The surface the binder covers is rich in acid. Target residues D44, D71, D75, D79 and D96 lie across it, with Y42, F77, I92, P97 and L98 offering greasy or aromatic patches between them, and K93 a lone spot of positive charge. It belongs to a polymerase nucleotidyl transferase domain-containing protein from unclassified Bacteroidota. The binder is an 80-residue minibinder whose helix 1 supplies most of the contacts, with helix 3 alongside. Structures and outcomes alike are computed by a model, not measured, so whether any design really binds is unknown.

Target sequence: MERINKIVILKEIKEQMKKILGENIQDVILFGSYVNGNAHKYSDYDILVVLKNDYDWKLEKEISEICYSIDLKYDIFTDTHLISQNQIKNSIKGKDPLFINALKNGYYV

Starting design: SDDLRAYLREIGMNISNKAERMVKRLRKEGKTDLTEEDLEELLEKLREIYEDFMENSADEPNAPRKLSDELMSYMENFIQ

The predicted pose of the binder on its target:
């Protein structure tokens, strides 16, 4: 049951994000406490969305609204992070061990 | 560095947004006694923690993790 809900939730997240992002979306990755077994009291799903292009605060807000609707639909709490290819290669965010580990060891949708 | 400060700002904004969404959802579902005034206090305290961190600790090598841990810990204890 949980495996089925996980796959459905992740696919729906990716599909809804594609409506906004189109070809800009590269990957949707589940990581963090769900994958590593480190329970975080207020996060069922840590999600990293990898984008080909840089993003701004307006896109972050749109993505947050999608995630909130998914949270309500499935009675969960998601914690969604965005990272661009440029940030992976050239930014301090891309050097954060949190995202390095997500990219290396996370579950790719 | 501007890159580090931009990332720290993003962390602060993301955690404040998370706190707001979590409290509003819990209130809507009747799962908390927290009020709108409590949410305003939480958001103000998160902002204060962020601003103090940016003034005193932003140049430390583990700044992103330290800021995230401090803000998340405060939020979790507050909502508890």
């Amino acid at each position: 049951m949980e495996r089925i809900n996980k796959i459905v939730i992740l696919k729906e997240i990716k599909e809804q994000m594609k409506k906004i992002l189109g070809e800009n979306i590269q990957d949707v990755i589940l990581f963090g406490s769900y994958v590593n077994g480190n329970a975080h009291k207020y996060s069922d799903y840590d999600i990293l969305v990898v984008l080909k292009n840089d993003y701004d605060w307006k896109l972050e807000k749109e993505i947050s609204e999608i995630c909130y609707s998914i949270d309500l639909k499935y009675d969960i709490f998601t914690d969604t992070h965005l990272i661009s290819q440029n940030q992976i290669k050239n930014s301090i965010k891309g050097k954060d061990p949190l995202f390095i580990n997500a990219l290396k060891n996370g579950y790719y949708v | 560095s501007d890159d580090l400060r931009a990332y720290l700002r993003e962390i602060g904004m993301n955690i404040s947004n998370k706190a707001e969404r979590m409290v509003k959802r819990l209130r809507k579902e009747g799962k908390t006694d927290l009020t709108e005034e409590d949410l305003e206090e939480l958001l103000e305290k998160l902002r204060e923690i962020y601003e103090d961190f940016m003034e005193n600790s932003a140049d430390e090598p583990n700044a992103p993790r330290k800021l995230s841990d401090e803000l998340m810990s405060y939020m979790e204890n507050f909502i508890q």

Each candidate is compared with the current lead, and takes its place only if it is predicted to do better.

Problem: I need a binder at least as good as the current lead, here the starting design. Does the candidate with R25G in the middle of helix 1 and P64F in helix 3 clear that bar?

Solution: No, it is predicted to fall short, and the lead stays. R25 lies against target Y68, L72, D75 and F77, pairs with D75 and hydrogen-bonds to the backbone of D71 and I76. G25 has no side chain to do any of this. F64 does gain contact with target I92, D96 and P97, where P64 made little. The likely reason for the drop is the lost arginine, though the two replacements are not separated.

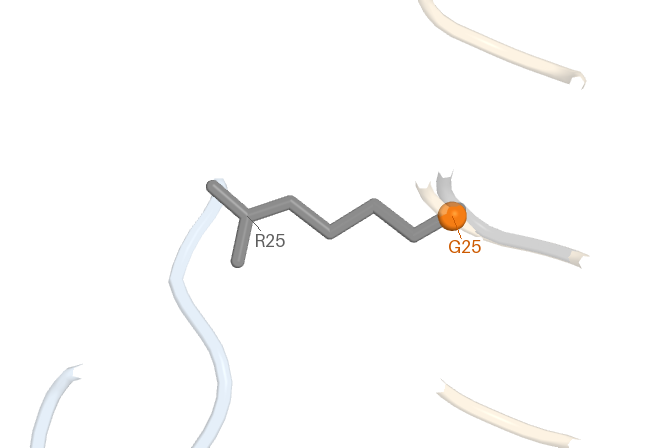
R25G, with the old binder laid onto the new pose: old side chain gray, new one orange, target blue, and no target residue close enough to be drawn. These views use one predicted model apiece and draw its polar contacts as dashes; the description keeps to bonds found in a majority of the models.

Problem: Does the candidate with M72Q, on helix 3, still hold onto the target as well as before?

Solution: Yes, and even better, by prediction; M72Q is carried forward. Yet neither M72 nor Q72 keeps a steady contact with the target. What changes is nearby: the binder's R65 now pairs with target D96 and rests on L98. Why a polar side chain at 72 should bring this about, the contacts don't show.

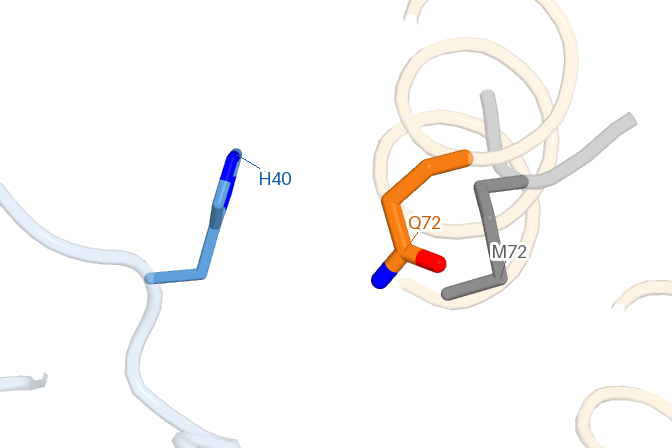
M72Q on helix 3, with target H40 drawn.

Problem: Before I put D3E and M22L on the order sheet, both on helix 1, tell me: do they hurt binding to the target?

Solution: No, the pair is predicted to help, and both join the lead. E3 keeps the hydrogen bond to the backbone of target I92 and the contact with its side chain, while giving up D3's touch on S91. L22 stays on target F77, as M22 did. Around them, K18 and R21 also settle on F77, and E29 hydrogen-bonds to Y42. Perhaps the longer acid suits this edge better, but the pair arrives together, so neither gets the credit yet.

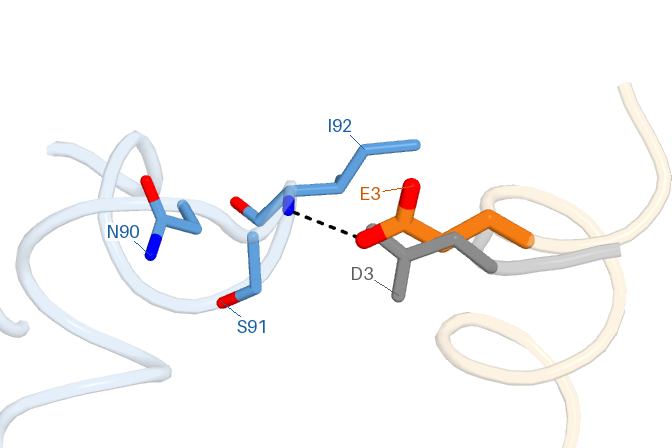
D3E, with target N90, S91 and I92 drawn.

Problem: Is the candidate with R21K on helix 1 and R65A on helix 3 at least as good as the current lead?

Solution: No, it is predicted to fall short, and both arginines stay. R21 rests on target F77 and hydrogen-bonds to the backbone of T78; K21 reaches target S64 instead. R65 pairs with D96 and lies on P97 and L98, while A65 touches nothing steadily. A short, uncharged side chain cannot replace that salt bridge, which probably accounts for part of the loss. How much belongs to K21 is unknown.

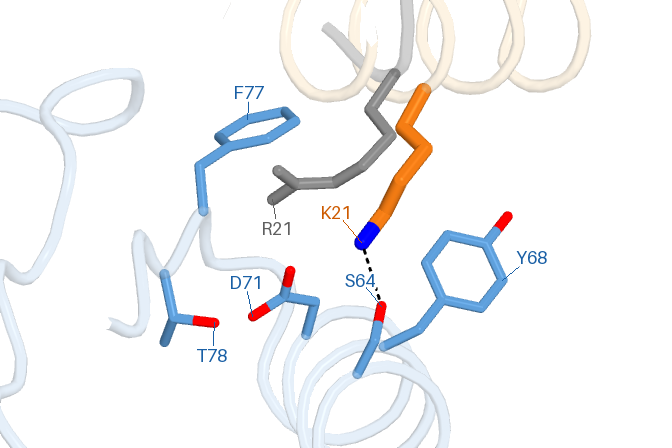
R21K, with target S64, Y68, D71, F77 and T78 drawn.

Problem: Now E3D and Q72M together, returning both positions to their starting residues. Does this candidate hold onto the target as well as before?

Solution: No, it is predicted to hold on less well, so E3 and Q72 remain. D3 regains target S91 and keeps I92, so its own contacts look no poorer. M72 finds no steady partner. But the whole pose shifts, and K18 and R21 both leave F77. One reading is that the aspartate's shorter reach seats the helix differently; this pair cannot say which replacement matters.

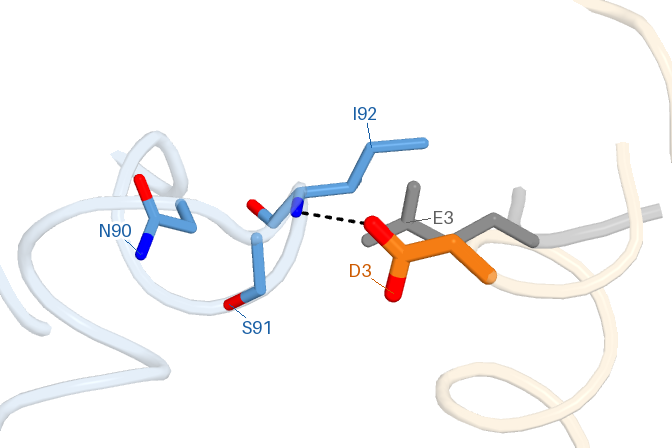
E3D, with target N90, S91 and I92 drawn.

Problem: Before K18R and L22M go on the order sheet, both on helix 1, do they hurt binding?

Solution: No, the pair is predicted to be essentially neutral, and the lead stays as it is. K18 pairs with target D44 and D79 and touches F77; R18 keeps only D79. M22 still rests on F77, as L22 does. Either positive side chain can answer D79, and either greasy one can cover F77, which plausibly explains the small difference.

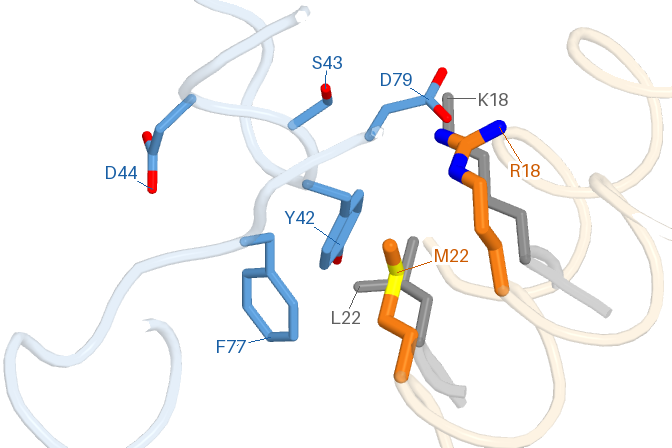
K18R and L22M, with target Y42, S43, D44, F77 and D79 drawn.

Problem: Take E3D alone, near the start of helix 1. Does it match or beat the current lead?

Solution: No, it is predicted to fall short, and E3 stays. This time nothing else changes, so the drop belongs to position 3. D3 keeps target I92 and even adds S91, but E29 loses its hydrogen bond to Y42, and L26 its contact there. Both residues carry the same charge, so the difference presumably lies in length. More contacts at one position do not guarantee a better design.

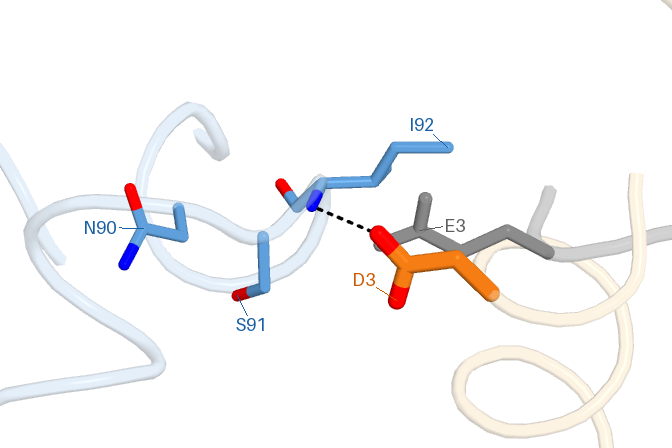
E3D on its own, with target N90, S91 and I92 drawn.

Problem: Does the candidate with K18R on helix 1 and E76F near the end of helix 3 still hold onto the target as well as before?

Solution: Yes, about equally well by prediction, so the lead is unchanged. R18 keeps the salt bridge with target D79, drops D44 and gains a hydrogen bond to S43. E76 has no steady contact in the lead, whereas F76 lies on target H40 and Y42. That aromatic contact brings no visible gain, perhaps because it sits at the rim or because something else offsets it.

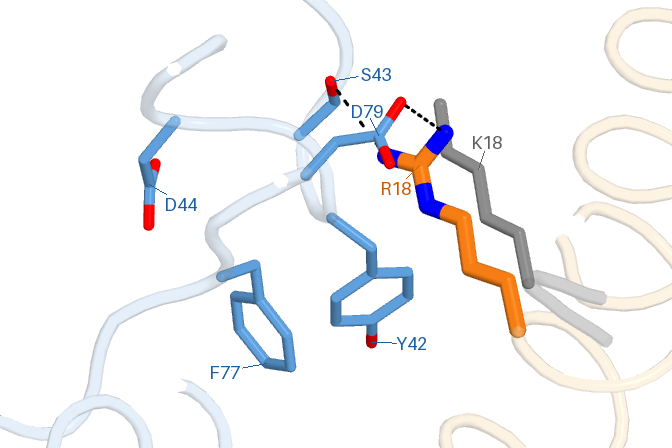
K18R, with target Y42, S43, D44, F77 and D79 drawn.

Problem: Before ordering R25K on helix 1 with D69H on helix 3, ask: does the pair hurt binding to the target?

Solution: Yes, predicted binding suffers, and R25 and D69 stay. K25 keeps the salt bridge with target D75 and touches D71 and L72, but loses Y42 and the hydrogen bonds to the backbone of D71 and I76. Position 69 touches nothing steadily either way. The pose also shifts, and R65 lets go of D96. Lysine keeps the charge but has fewer hydrogen-bonding groups, a likely part of the cause.

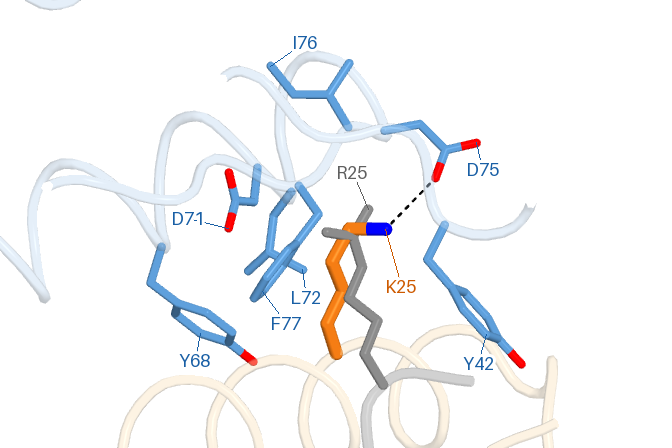
R25K, with target Y42, Y68, D71, L72, D75, I76 and F77 drawn.

Problem: Do E20R and L26I, both on helix 1, give a candidate at least as good as the current lead?

Solution: No, it is predicted to fall short, and neither is kept. L26 rests on target Y42; I26, equally greasy but differently branched, does not. Position 20 has no steady contact before or after. The binder's K31 also comes close to target K41, like charge against like. The lost cover on Y42 is a reasonable suspect, but R20 cannot be cleared.

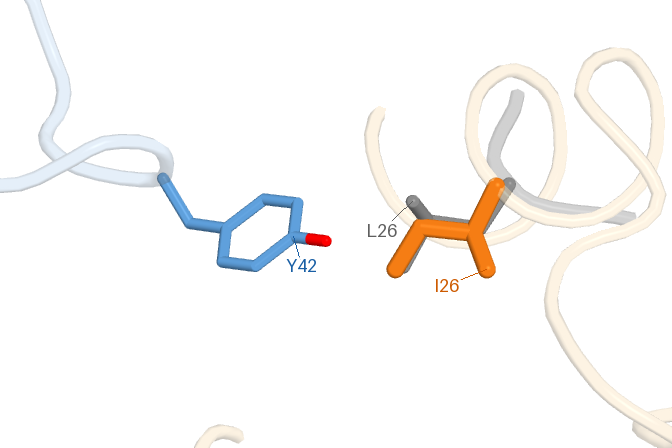
L26I, with target Y42 drawn.

Problem: Does P64N, a single replacement in helix 3, leave the grip on the target as good as before?

Solution: No, it is predicted to hold on far less well, and P64 stays. At first sight this is odd: P64 barely meets the target, while N64 gains a hydrogen bond to D96. But neighboring R65 loses its salt bridge with D96 and its contact with P97. Proline is rigid, so replacing it may disturb how R65 is presented. One new hydrogen bond looks like a poor trade for a salt bridge.

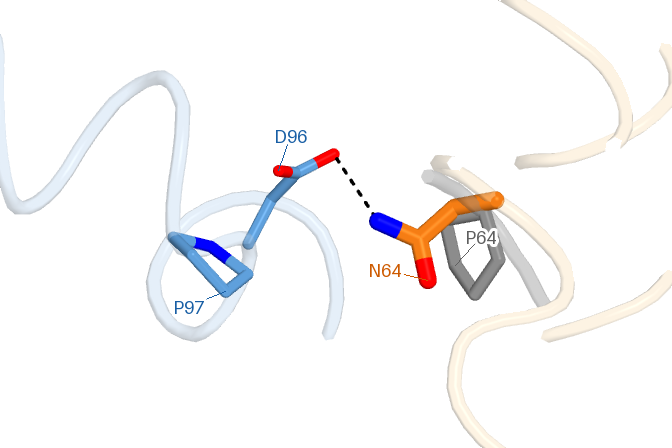
P64N, with target D96 and P97 drawn.

Problem: Before E3Q goes on the order sheet, consider: same length, no charge. Does it hurt binding to the target?

Solution: Yes, predicted binding suffers, and E3 stays. Q3 still hydrogen-bonds to the backbone of target I92 and rests on its side chain, so the local contacts hardly differ. Farther along, E29 loses its hydrogen bond to Y42. The missing negative charge is the plainest suspect, though the contacts do not prove it.

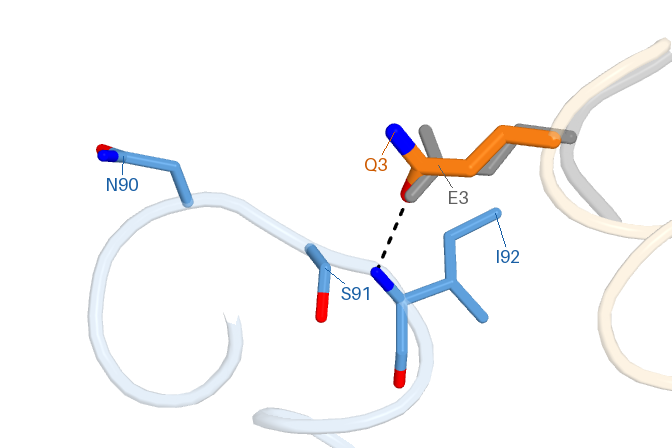
E3Q, with target N90, S91 and I92 drawn.

Problem: K18P and L22Y both fall within helix 1. Can this candidate equal the current lead?

Solution: No, it is predicted to fall far short, and both are dropped. P18 loses the salt bridges with target D44 and D79. Y22 keeps F77 and adds Y42, yet the pose shifts and R21 lets go of F77 and T78. Proline inside a helix tends to break or bend it, so P18 is the likelier culprit, but Y22 is not tested alone.

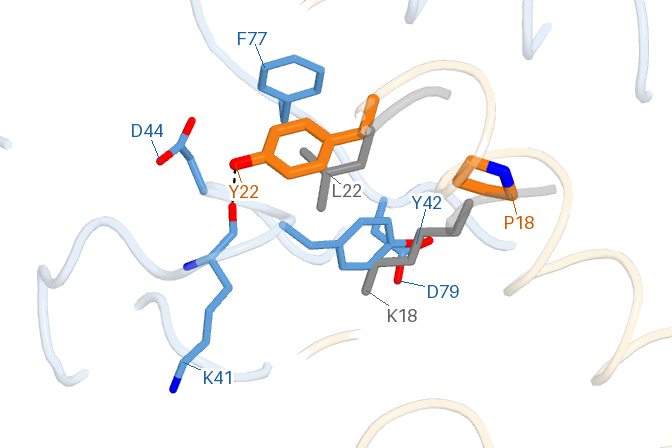
K18P and L22Y, with target K41, Y42, D44, F77 and D79 drawn.

Problem: Does the candidate with L4P on helix 1 and R65E on helix 3 hold the target as well as before?

Solution: No, it is predicted to hold on less well, and L4 and R65 stay. P4 still rests on target I92. E65 makes no steady contact, where R65 pairs with D96 and covers P97 and L98. Facing D96, a negative side chain would be expected to repel rather than attract. The pose shifts too, and L4P may share the blame.

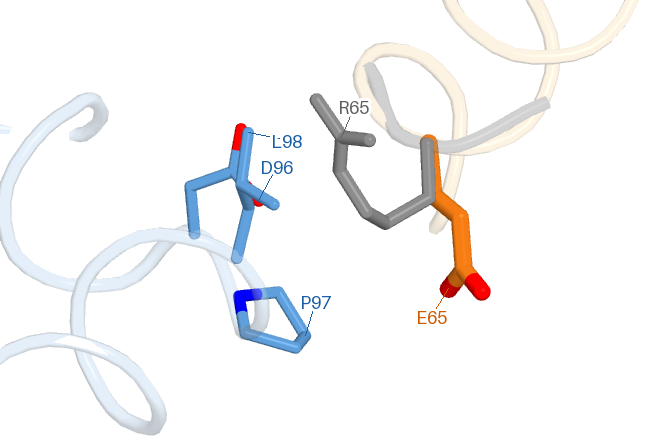
R65E, with target D96, P97 and L98 drawn.

Problem: Before R65Q is ordered by itself, does it hurt binding to the target?

Solution: Yes, predicted binding suffers, and R65 stays. Q65 is polar but uncharged, and it loses D96, P97 and L98 together. With nothing else replaced, the drop belongs to this position, and the missing positive charge is a fair explanation.

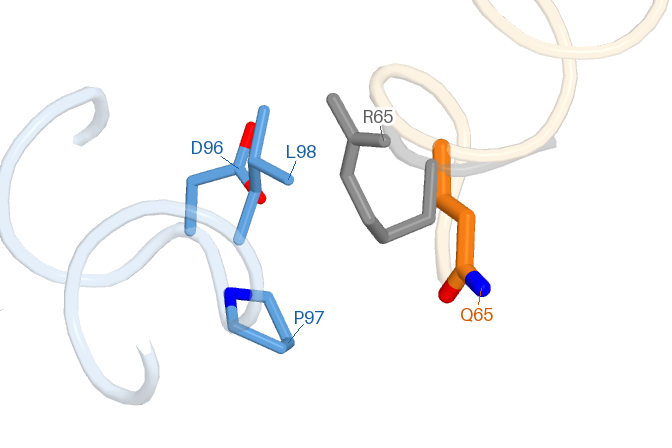
R65Q, with target D96, P97 and L98 drawn.

Problem: Then keep the charge: R65K, with Q72K beside it on helix 3. Does this candidate reach the current lead?

Solution: No, it is predicted to fall short, and neither is adopted. K65 makes no steady contact, despite its charge. K72 does form a salt bridge with target D79, but K18 already pairs with that residue, so the addition may be partly redundant. Charge alone seems not to be enough at 65, though Q72K clouds the comparison.

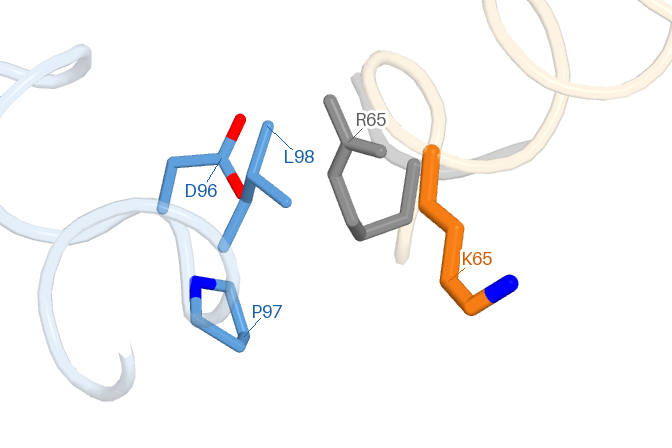
R65K, with target D96, P97 and L98 drawn.

The overall best is therefore the start plus M72Q, D3E and M22L, predicted to be far better than where it began.

Final design: SDELRAYLREIGMNISNKAERLVKRLRKEGKTDLTEEDLEELLEKLREIYEDFMENSADEPNAPRKLSDELQSYMENFIQ

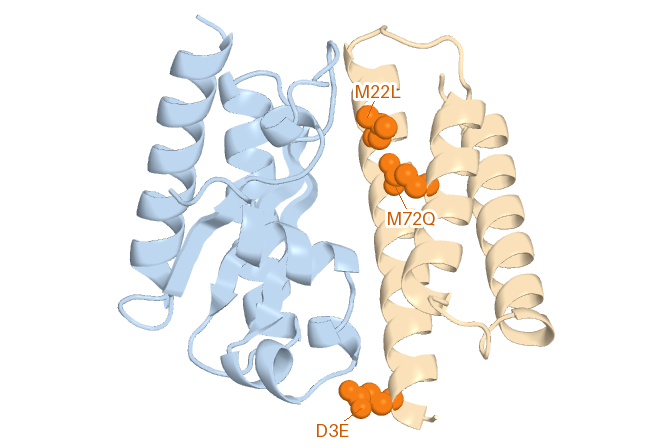
The whole final complex, target pale blue and binder pale orange, with the side chains that differ from the start as orange spheres.

What does this target want from a binder? The predictions favor a helix carrying positive side chains toward its acids. At 25, arginine is favored for D75 and the backbone of D71 and I76; glycine and lysine both accompany losses, each with a partner replacement. At 65, arginine is favored for D96, P97 and L98: glutamine alone does worse, and alanine, glutamate and lysine do no better in company. At 18, lysine or arginine seems to serve D79; proline is best avoided.

Position 3 wants glutamate beside I92, since aspartate and glutamine each do worse alone. Greasy side chains suit 22, over F77, where leucine and methionine look interchangeable, and 26, where leucine covers Y42. Keep P64, whose value shows mainly through its neighbor. Y7 and E10, which meet D96 and K93, are never varied, so their worth is only inferred from their contacts. Above all, avoid buying a new contact at the price of an established salt bridge.